# Substitutions in a minibinder against a YecA family protein

The target is a bacterial YecA family protein.

Target sequence: MQFSEIQEILIKINSINDVAESHGVASGMLVANTTADQLDWIKQVMGEIEESDLPPDDVIELMGSWFNEIKNHLQDSNLRYELCLPDDDQTLEKRVTALQEWCRGFIMGIAMSGIKDFDELPEDTRDLISDFSRISAEEEFDLDNTDEAEIAYADISQYVRIGVLLINEELQPMKTTSTIH

Starting binder sequence: MRSSPEVSRRYLKILRELIQSNSSFVDAFLKALEELGIFDDDDEFLERQSPSQLKRIIVAVLKFFRRARR

Backbone model:
Amino acid sequence: MQFSEIQEILIKINSINDVAESHGVASGMLVANTTADQLDWIKQVMGEIEESDLPPDDVIELMGSWFNEIKNHLQDSNLRYELCLPDDDQTLEKRVTALQEWCRGFIMGIAMSGIKDFDELPEDTRDLISDFSRISAEEEFDLDNTDEAEIAYADISQYVRIGVLLINEELQPMKTTSTIH
Amino acid sequence: MRSSPEVSRRYLKILRELIQSNSSFVDAFLKALEELGIFDDDDEFLERQSPSQLKRIIVAVLKFFRRARR
Repeated sequence: MQFSEIQEILIKINSINDVAESHGVASGMLVANTTADQLDWIKQVMGEIEESDLPPDDVIELMGSWFNEIKNHLQDSNLRYELCLPDDDQTLEKRVTALQEWCRGFIMGIAMSGIKDFDELPEDTRDLISDFSRISAEEEFDLDNTDEAEIAYADISQYVRIGVLLINEELQPMKTTSTIH
Repeated sequence: MRSSPEVSRRYLKILRELIQSNSSFVDAFLKALEELGIFDDDDEFLERQSPSQLKRIIVAVLKFFRRARR
């Protein structure tokens, strides 16, 4: 699903989350629980709504399609999973802001997954979640649009992507709600 | 439920994509191998490693990458 297509969906439902944050939430939910409910994700993306305020069925279907695509990419043998961030032709400020929102969403998605005891998570997973939290809160990113700043953004975004893939591998055997193990 | 060879292939691909990213991760990879006492880094060697060994290498790479950042 293309970035612009997803953005149009979020506009139609007056979502409180942007594209990057919404992708982050889905990613966090799915790495912690492969059977995560797509309706829980849709409700999070839309914010607090009543049942009568649900979007039209075709919008729900498109969002479910995107959620399933994220799940399939996380499980893909060719590791097609990518962070959903603005294109490189956007300003560095916009891309860094989106990365920070993505990290915030991921932490929210982990929290929504029902993991009961964060101290029982693998040390590597806890370290990565802590780093994502630090990235989301960082106020001193270099936004001067220099080669060094672009390299730093690329390095940090790849770190986050690889971190997600590693967490996904570590948490697959977690005993949450799945009996697949 | 994933088989052990499938898990190894996924960790191996993660590691390969990490070290193909840029020089910062390549440098961290070399430092990680040195700390772990690993003196062989060719594709055949990496393909023969267990899932747990590949994970140890990936984790070490990420730790050295974090240490190198300002």

All structures and binding effects described here are computed predictions, and none was measured experimentally.

1. Y11M+F65L leaves predicted affinity about the same. Binder Tyr11 lies against target Leu166 and Glu169, whereas Met11 reaches only Glu169. Leu65 keeps the contact of Phe65 with target Tyr159 but not Asp155, and binder Phe25 also loses touch with Tyr159. Smaller hydrophobic side chains appear tolerable here but bring no advantage, so the starting design remains the parent sequence.

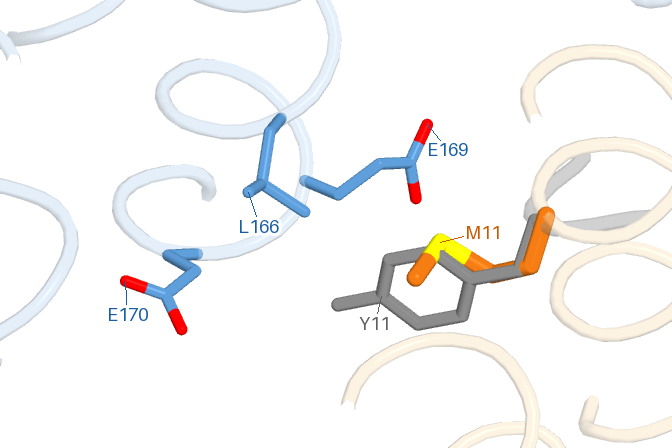
Y11M near target Leu166, Glu169 and Glu170, with the old side chain in gray, the new one in orange and target residues in blue. The close-ups each come from a single predicted structure, whose polar contacts are dashed; only those that persist from model to model count as bonds in the text.

2. With S24H+R66K, the modelled interface improves. His24 hydrogen-bonds to target Asp155, as Ser24 does. Lys66 preserves the salt bridge to target Asp131 but gives up the arginine's packing and hydrogen bond with target Tyr159, which also loses its contact with binder Phe25. These contacts do not explain the gain, and neither substitution can be credited alone. Both enter the parent sequence.

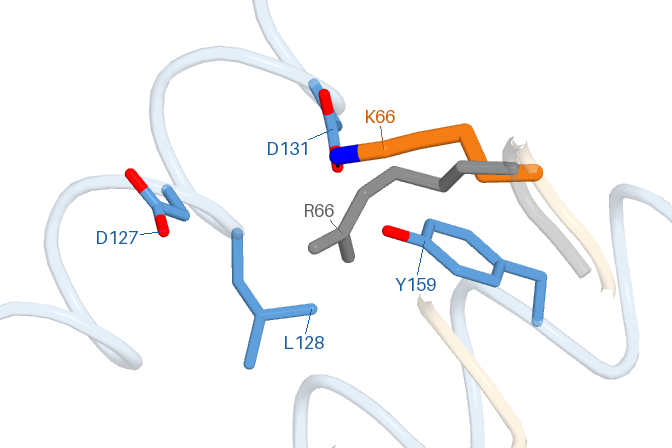
R66K with target Asp127, Leu128, Asp131 and Tyr159.

3. Y11D+K13R is predicted to destabilize the complex severely. In the parent sequence, Tyr11 rests against target Leu166 and Glu169, and Lys13 against target Asn78 and Leu79; the variant cannot be placed reliably on the target. Aspartate would put a negative charge beside a leucine and a glutamate, making it a likelier cause than the conservative change at position 13, although it is not tested alone. The variant is discarded.

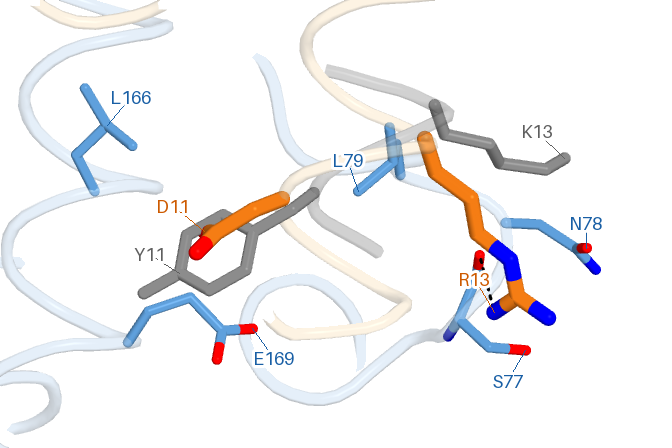
Y11D and K13R with target Ser77, Asn78, Leu79, Leu166 and Glu169.

4. K55R makes the modelled interaction stronger. Lys55, in the binder's fourth helix, forms salt bridges with target Asp124 and Glu170. Arg55 keeps only the Asp124 bridge in this model, but also lies against target Leu166 and hydrogen-bonds to its backbone. The broad guanidinium group probably suits a site offering both acidic side chains and a backbone carbonyl. Although binder Lys66 loses some packing with target Asp131, the substitution is carried forward.

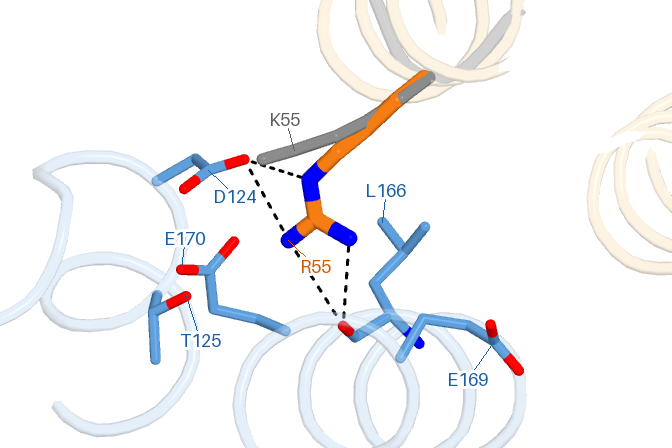
K55R among target Asp124, Thr125, Leu166, Glu169 and Glu170.

5. For I14L+F25K, predicted affinity is much lower. Leu14 retains the contacts of Ile14 with target Leu79, Ile162 and Leu165 and adds Leu166. Lys25 trades the phenyl ring's contact with target Gln158 for a salt bridge to target Asp155. Binder Asn22, His24 and Phe65 all lose their hold on Asp155, with Asn22 bonding to Gln158 instead. The lysine may therefore displace a useful network, and the parent sequence is retained.

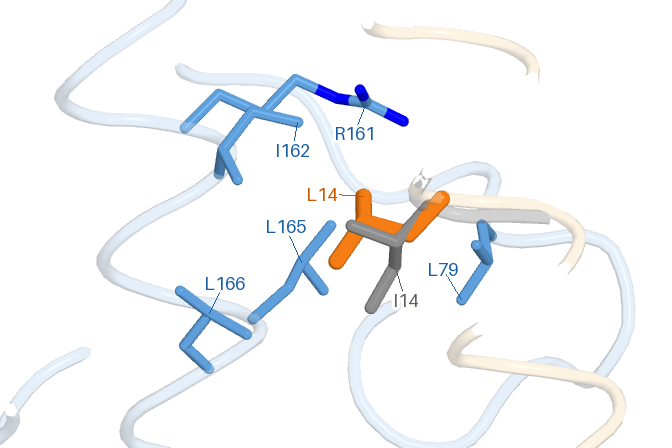
I14L with target Leu79, Arg161, Ile162, Leu165 and Leu166.

6. I14M+F25Y is predicted to stabilize the complex. Flexible Met14, in the first helix, extends the isoleucine's coverage of target Leu79, Ile162 and Leu165 to Leu166. Tyr25, in the second helix, keeps a ring against target Gln158, adds contact with Asp155 and hydrogen-bonds to the target backbone at Asp155 and Tyr159. Binder Arg10 and Lys66 gain packing with target Leu79 and Asp131, respectively, while binder Leu62 loses target Ile162. Either substitution could supply the benefit, and both join the parent sequence.

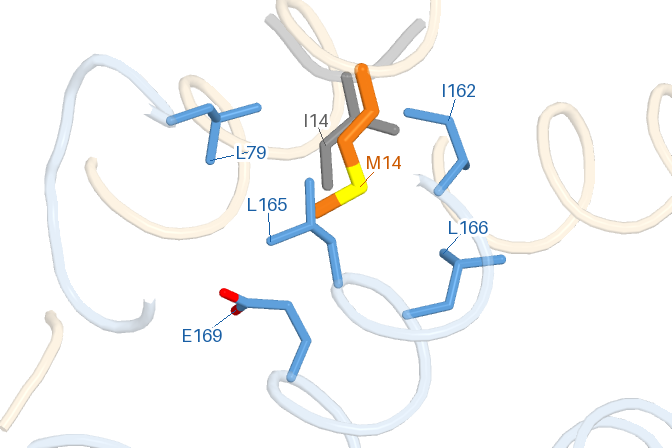
I14M with target Leu79, Ile162, Leu165, Leu166 and Glu169.

7. R2K+K13A has little effect on the modelled interaction. Lys2 lacks the salt bridge that Arg2 makes with target Glu169, and Ala13 touches target Leu79 but no longer Asn78. Binder Arg10 loses hydrogen bonds to the target backbone at Leu74 and Asp76. New contacts from binder Val7 to target Met174 and from binder Ser21 to target Gln158 may compensate. Neither substitution is kept.

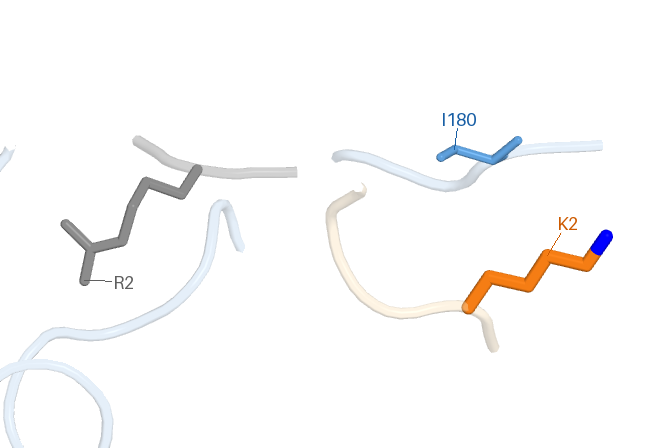
R2K and target Ile180, with the earlier binder superimposed on the new pose.

8. With M1P, the modelled interface deteriorates sharply. The binder's N-terminal Met1 touches target Lys175, whereas Pro1 has no persistent partner. So small a change in contacts does not explain so large an effect. The parent sequence keeps methionine.

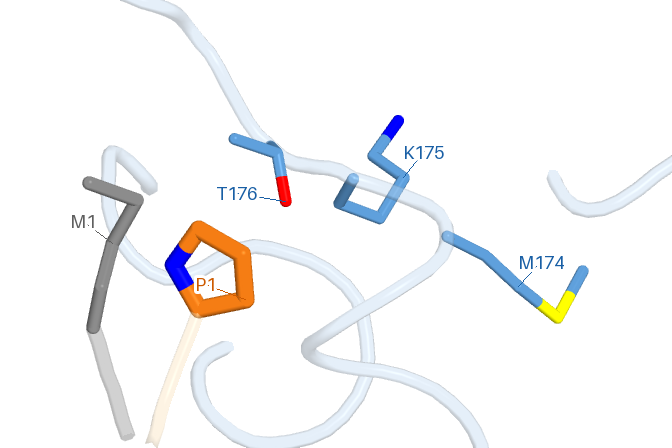
M1P near target Met174, Lys175 and Thr176.

9. E17A+P51A leaves predicted affinity essentially unchanged. The salt bridge from binder Glu17 to target Arg161 disappears, while the Ala17 backbone hydrogen-bonds to target Gln158 and binder Lys13 gains a hydrogen bond to target Asn78. Position 51 makes no lasting target contact in either form. The salt bridge thus appears replaceable, but the variant is not adopted.

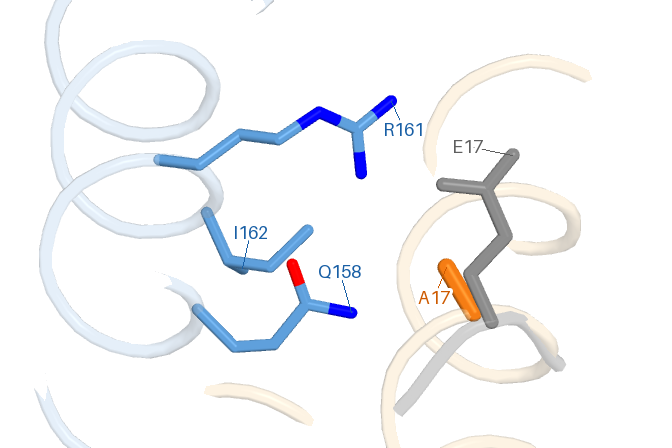
E17A with target Gln158, Arg161 and Ile162.

10. For E17A+N22S+R70Q, predicted affinity is higher. Ala17 again exchanges the salt bridge with target Arg161 for a backbone hydrogen bond with target Gln158, against which binder Ser21 now settles. Ser22 preserves the loop's hydrogen bond to target Asp155, and neither residue at position 70 engages the target steadily. Since E17A brings no gain in variant 9, the shorter loop side chain or the removal of a terminal charge may contribute, but their effects are not separated. All three enter the parent sequence.

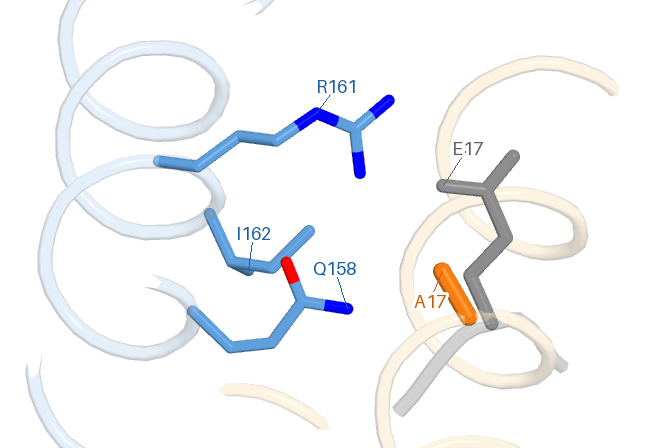
E17A beside target Gln158, Arg161 and Ile162.

11. K13Y is predicted neither to stabilize nor to destabilize the complex appreciably. Tyr13 lies against target Leu79, as Lys13 does, and adds a hydrogen bond to target Arg161. That bond may do little more than replace interactions with water. The parent sequence is unchanged.

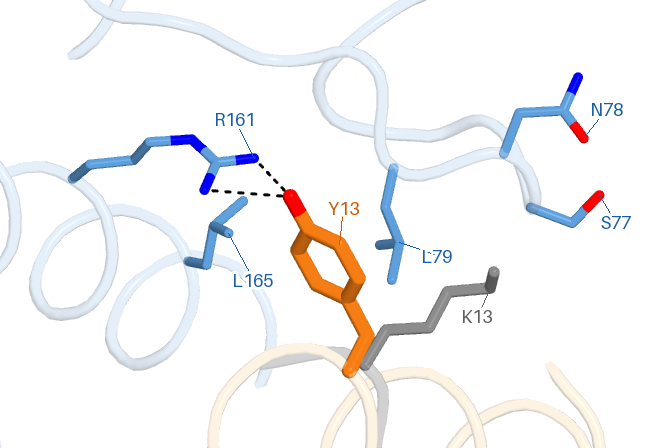
K13Y with target Ser77, Asn78, Leu79, Arg161 and Leu165.

12. With R10N+K13P+K66A, the modelled interaction gets weaker. Binder Arg10 hydrogen-bonds to the target backbone at Leu74, Gln75 and Asp76, touches Leu79 and pairs with Glu169; Asn10 does none of this. Pro13 still meets target Leu79 but may strain the first helix. Ala66 replaces the salt bridge to target Asp131 with contact at Tyr159, and binder Met14 loses target Leu166. Any of the substitutions could be responsible, and none is retained.

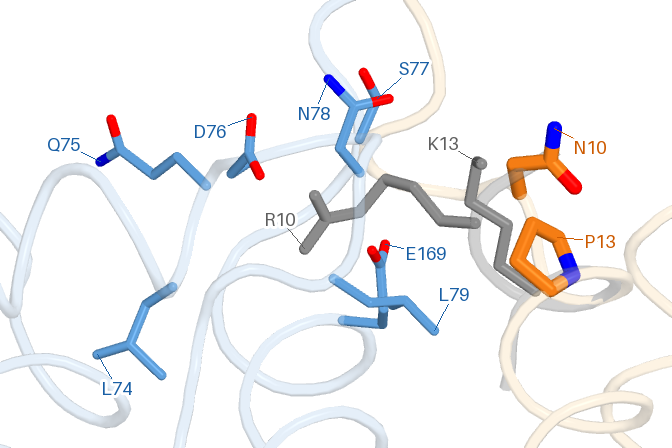
R10N and K13P with target Leu74 through Leu79 and Glu169.

13. K13R+F65L leaves the modelled interface about as favorable as before. Arg13 adds to the lysine's contact with target Leu79 by hydrogen-bonding to Asn78 and the Ser77 backbone. Leu65 only grazes target Asp155 and Tyr159, where Phe65 sits more closely, so gain and loss may cancel. The tolerance of Arg13 further implicates Asp11 in variant 3. The parent sequence stands.

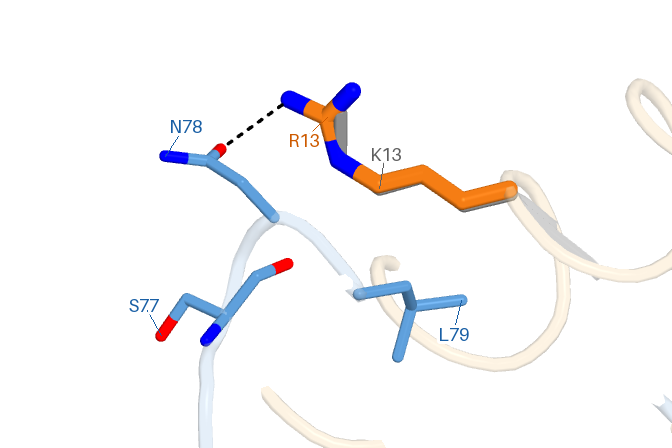
K13R beside target Ser77, Asn78 and Leu79.

14. E6D+R55N makes predicted affinity far lower. Position 6 has no stable target contact before or after. In the current parent sequence, Arg55 bridges target Asp124 and Glu170 and engages Leu166 through packing and a backbone hydrogen bond. The variant adopts a different pose, with Asn55 merely brushing target Gln158 and Ile162. This suggests that the long, charged side chain helps orient the binder. The variant is dropped.

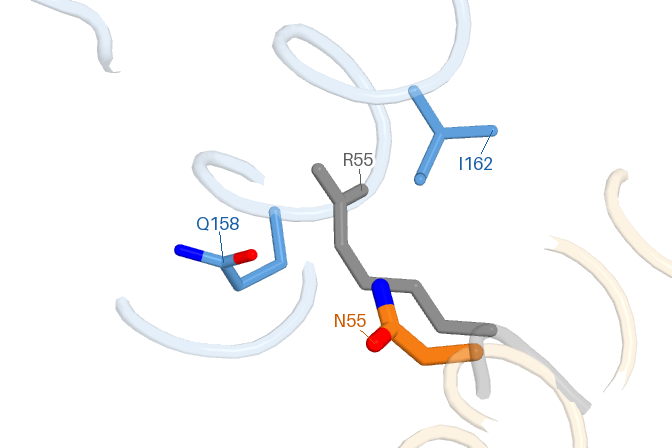
R55N with target Gln158 and Ile162, the earlier binder being overlaid on the new pose.

15. With E6D+R55H+L62V, the modelled interaction gets much weaker. His55 hydrogen-bonds to target Glu170 but loses the arginine's salt bridges and its hold on target Leu166. Val62 touches target Tyr159 as Leu62 does, and Asp6 again has no steady partner. A shorter, mostly neutral histidine probably cannot span this acidic site, although E6D is shared with variant 14 and cannot be excluded as a cause. The parent sequence is kept.

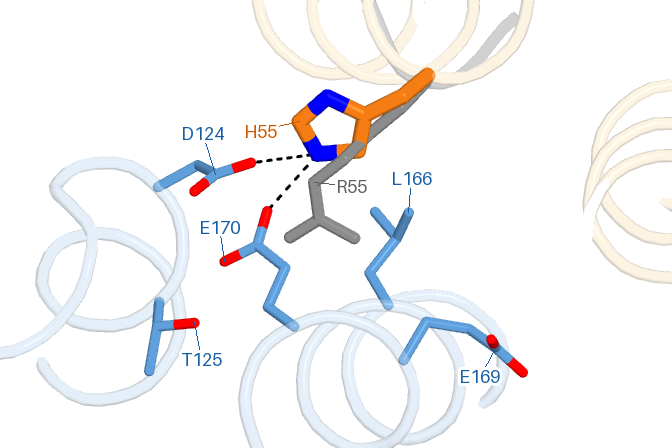
R55H among target Asp124, Thr125, Leu166, Glu169 and Glu170.

16. R2A+F65W produces no clear change in predicted affinity. Trp65 keeps the phenylalanine's contacts with target Asp155 and Tyr159 and extends to Ile156. Ala2 forfeits the salt bridge to target Glu169, while binder Arg10 gains contact with target Ser77 but loses its bonds to the Leu74 and Asp76 backbone. Those bonds also vanish in variant 7, suggesting that Arg2 helps position Arg10. The larger ring may offset the losses; neither substitution is adopted.

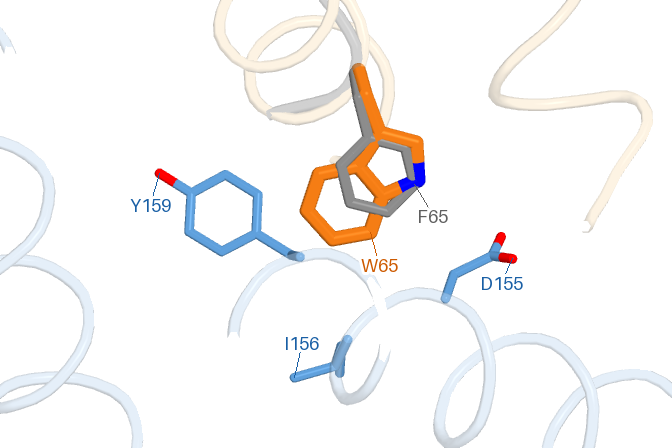
F65W with target Asp155, Ile156 and Tyr159.

17. L18A is predicted to destabilize the complex greatly. Leu18, in the binder's first helix, rests against target Ile162, and with alanine no reliable binding arrangement emerges. This single substitution shows how much a modest-looking contact position can matter, perhaps because truncation leaves a hydrophobic cavity or loosens the binder's own fold. Leucine stays in the parent sequence.

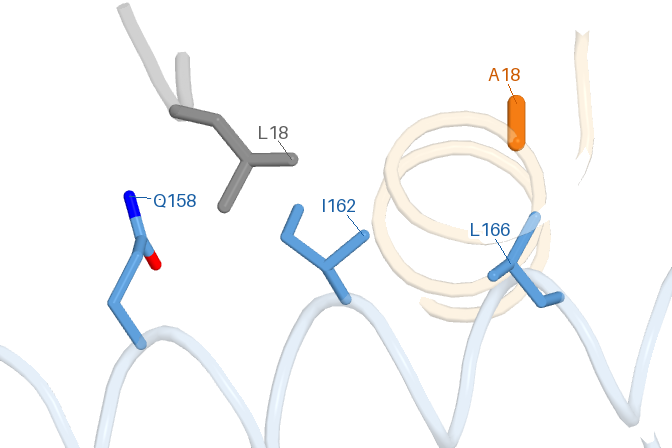
L18A with target Gln158, Ile162 and Leu166, the variant being superimposed on the earlier design's pose.

18. With R10L+H24N+V59R, the modelled interaction is about as strong as before. Leu10 exchanges the arginine's polar network for a contact with target Ser77, and Asn24 maintains the hydrogen bond to target Asp155. Where Val59 simply touches target Asp124, Arg59 also forms a salt bridge with it and reaches Leu128. Arg10 thus appears dispensable in this combination, possibly because Arg59 compensates. The variant is not carried forward.

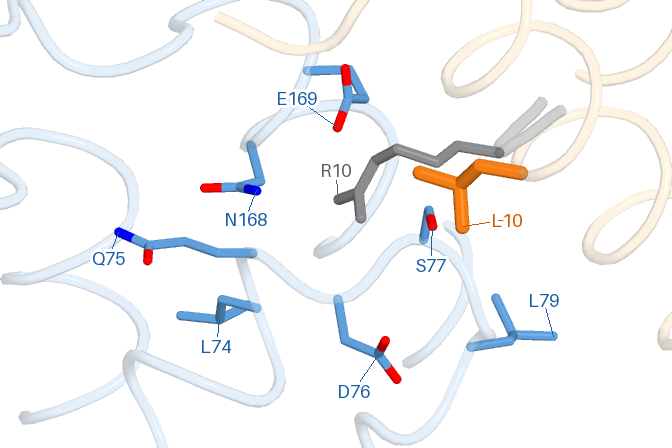
R10L with target Leu74 through Ser77, Leu79, Asn168 and Glu169.

The best design is variant 10, which carries I14M+E17A+N22S+S24H+F25Y+K55R+R66K+R70Q. Its interface is modelled with confidence, and its predicted affinity is far higher than that of the starting design.

Final binder sequence: MRSSPEVSRRYLKMLRALIQSSSHYVDAFLKALEELGIFDDDDEFLERQSPSQLRRIIVAVLKFFKRARQ

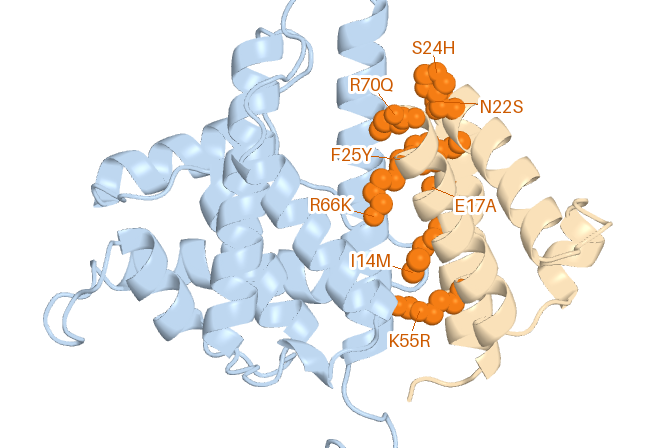
The final complex, with the target in pale blue, the binder in pale orange and side chains that differ from the start as orange spheres.

The predictions favor a binder that covers target Ile162, Leu165 and Leu166 with substantial hydrophobic side chains. Binder Leu18 has the most direct support, accompanied by Met14, Ile58 and Tyr11, where methionine is also tolerated. Beside this patch, arginine is preferred at binder position 55, where it can reach target Asp124, Glu170 and the Leu166 backbone. Around target Asp155, Gln158 and Tyr159, the models favor tyrosine at binder position 25 and neutral hydrogen-bonding residues at 22 and 24, with Leu62 and Phe65 adding nonpolar contact. Binder Arg10 and Lys66 supply salt bridges to target Glu169 and Asp131, while binder positions 2, 13, 17 and 65 allow some variety.

The predictions argue against alanine at binder position 18 and proline at position 1. On the less direct evidence of combined substitutions, they also disfavor aspartate at 11, lysine at 25, shorter neutral residues at 55, and a helical proline at 13 coupled with loss of the charges at 10 and 66. An added hydrogen bond or salt bridge does not reliably raise predicted affinity, especially when it comes at the expense of neighboring contacts.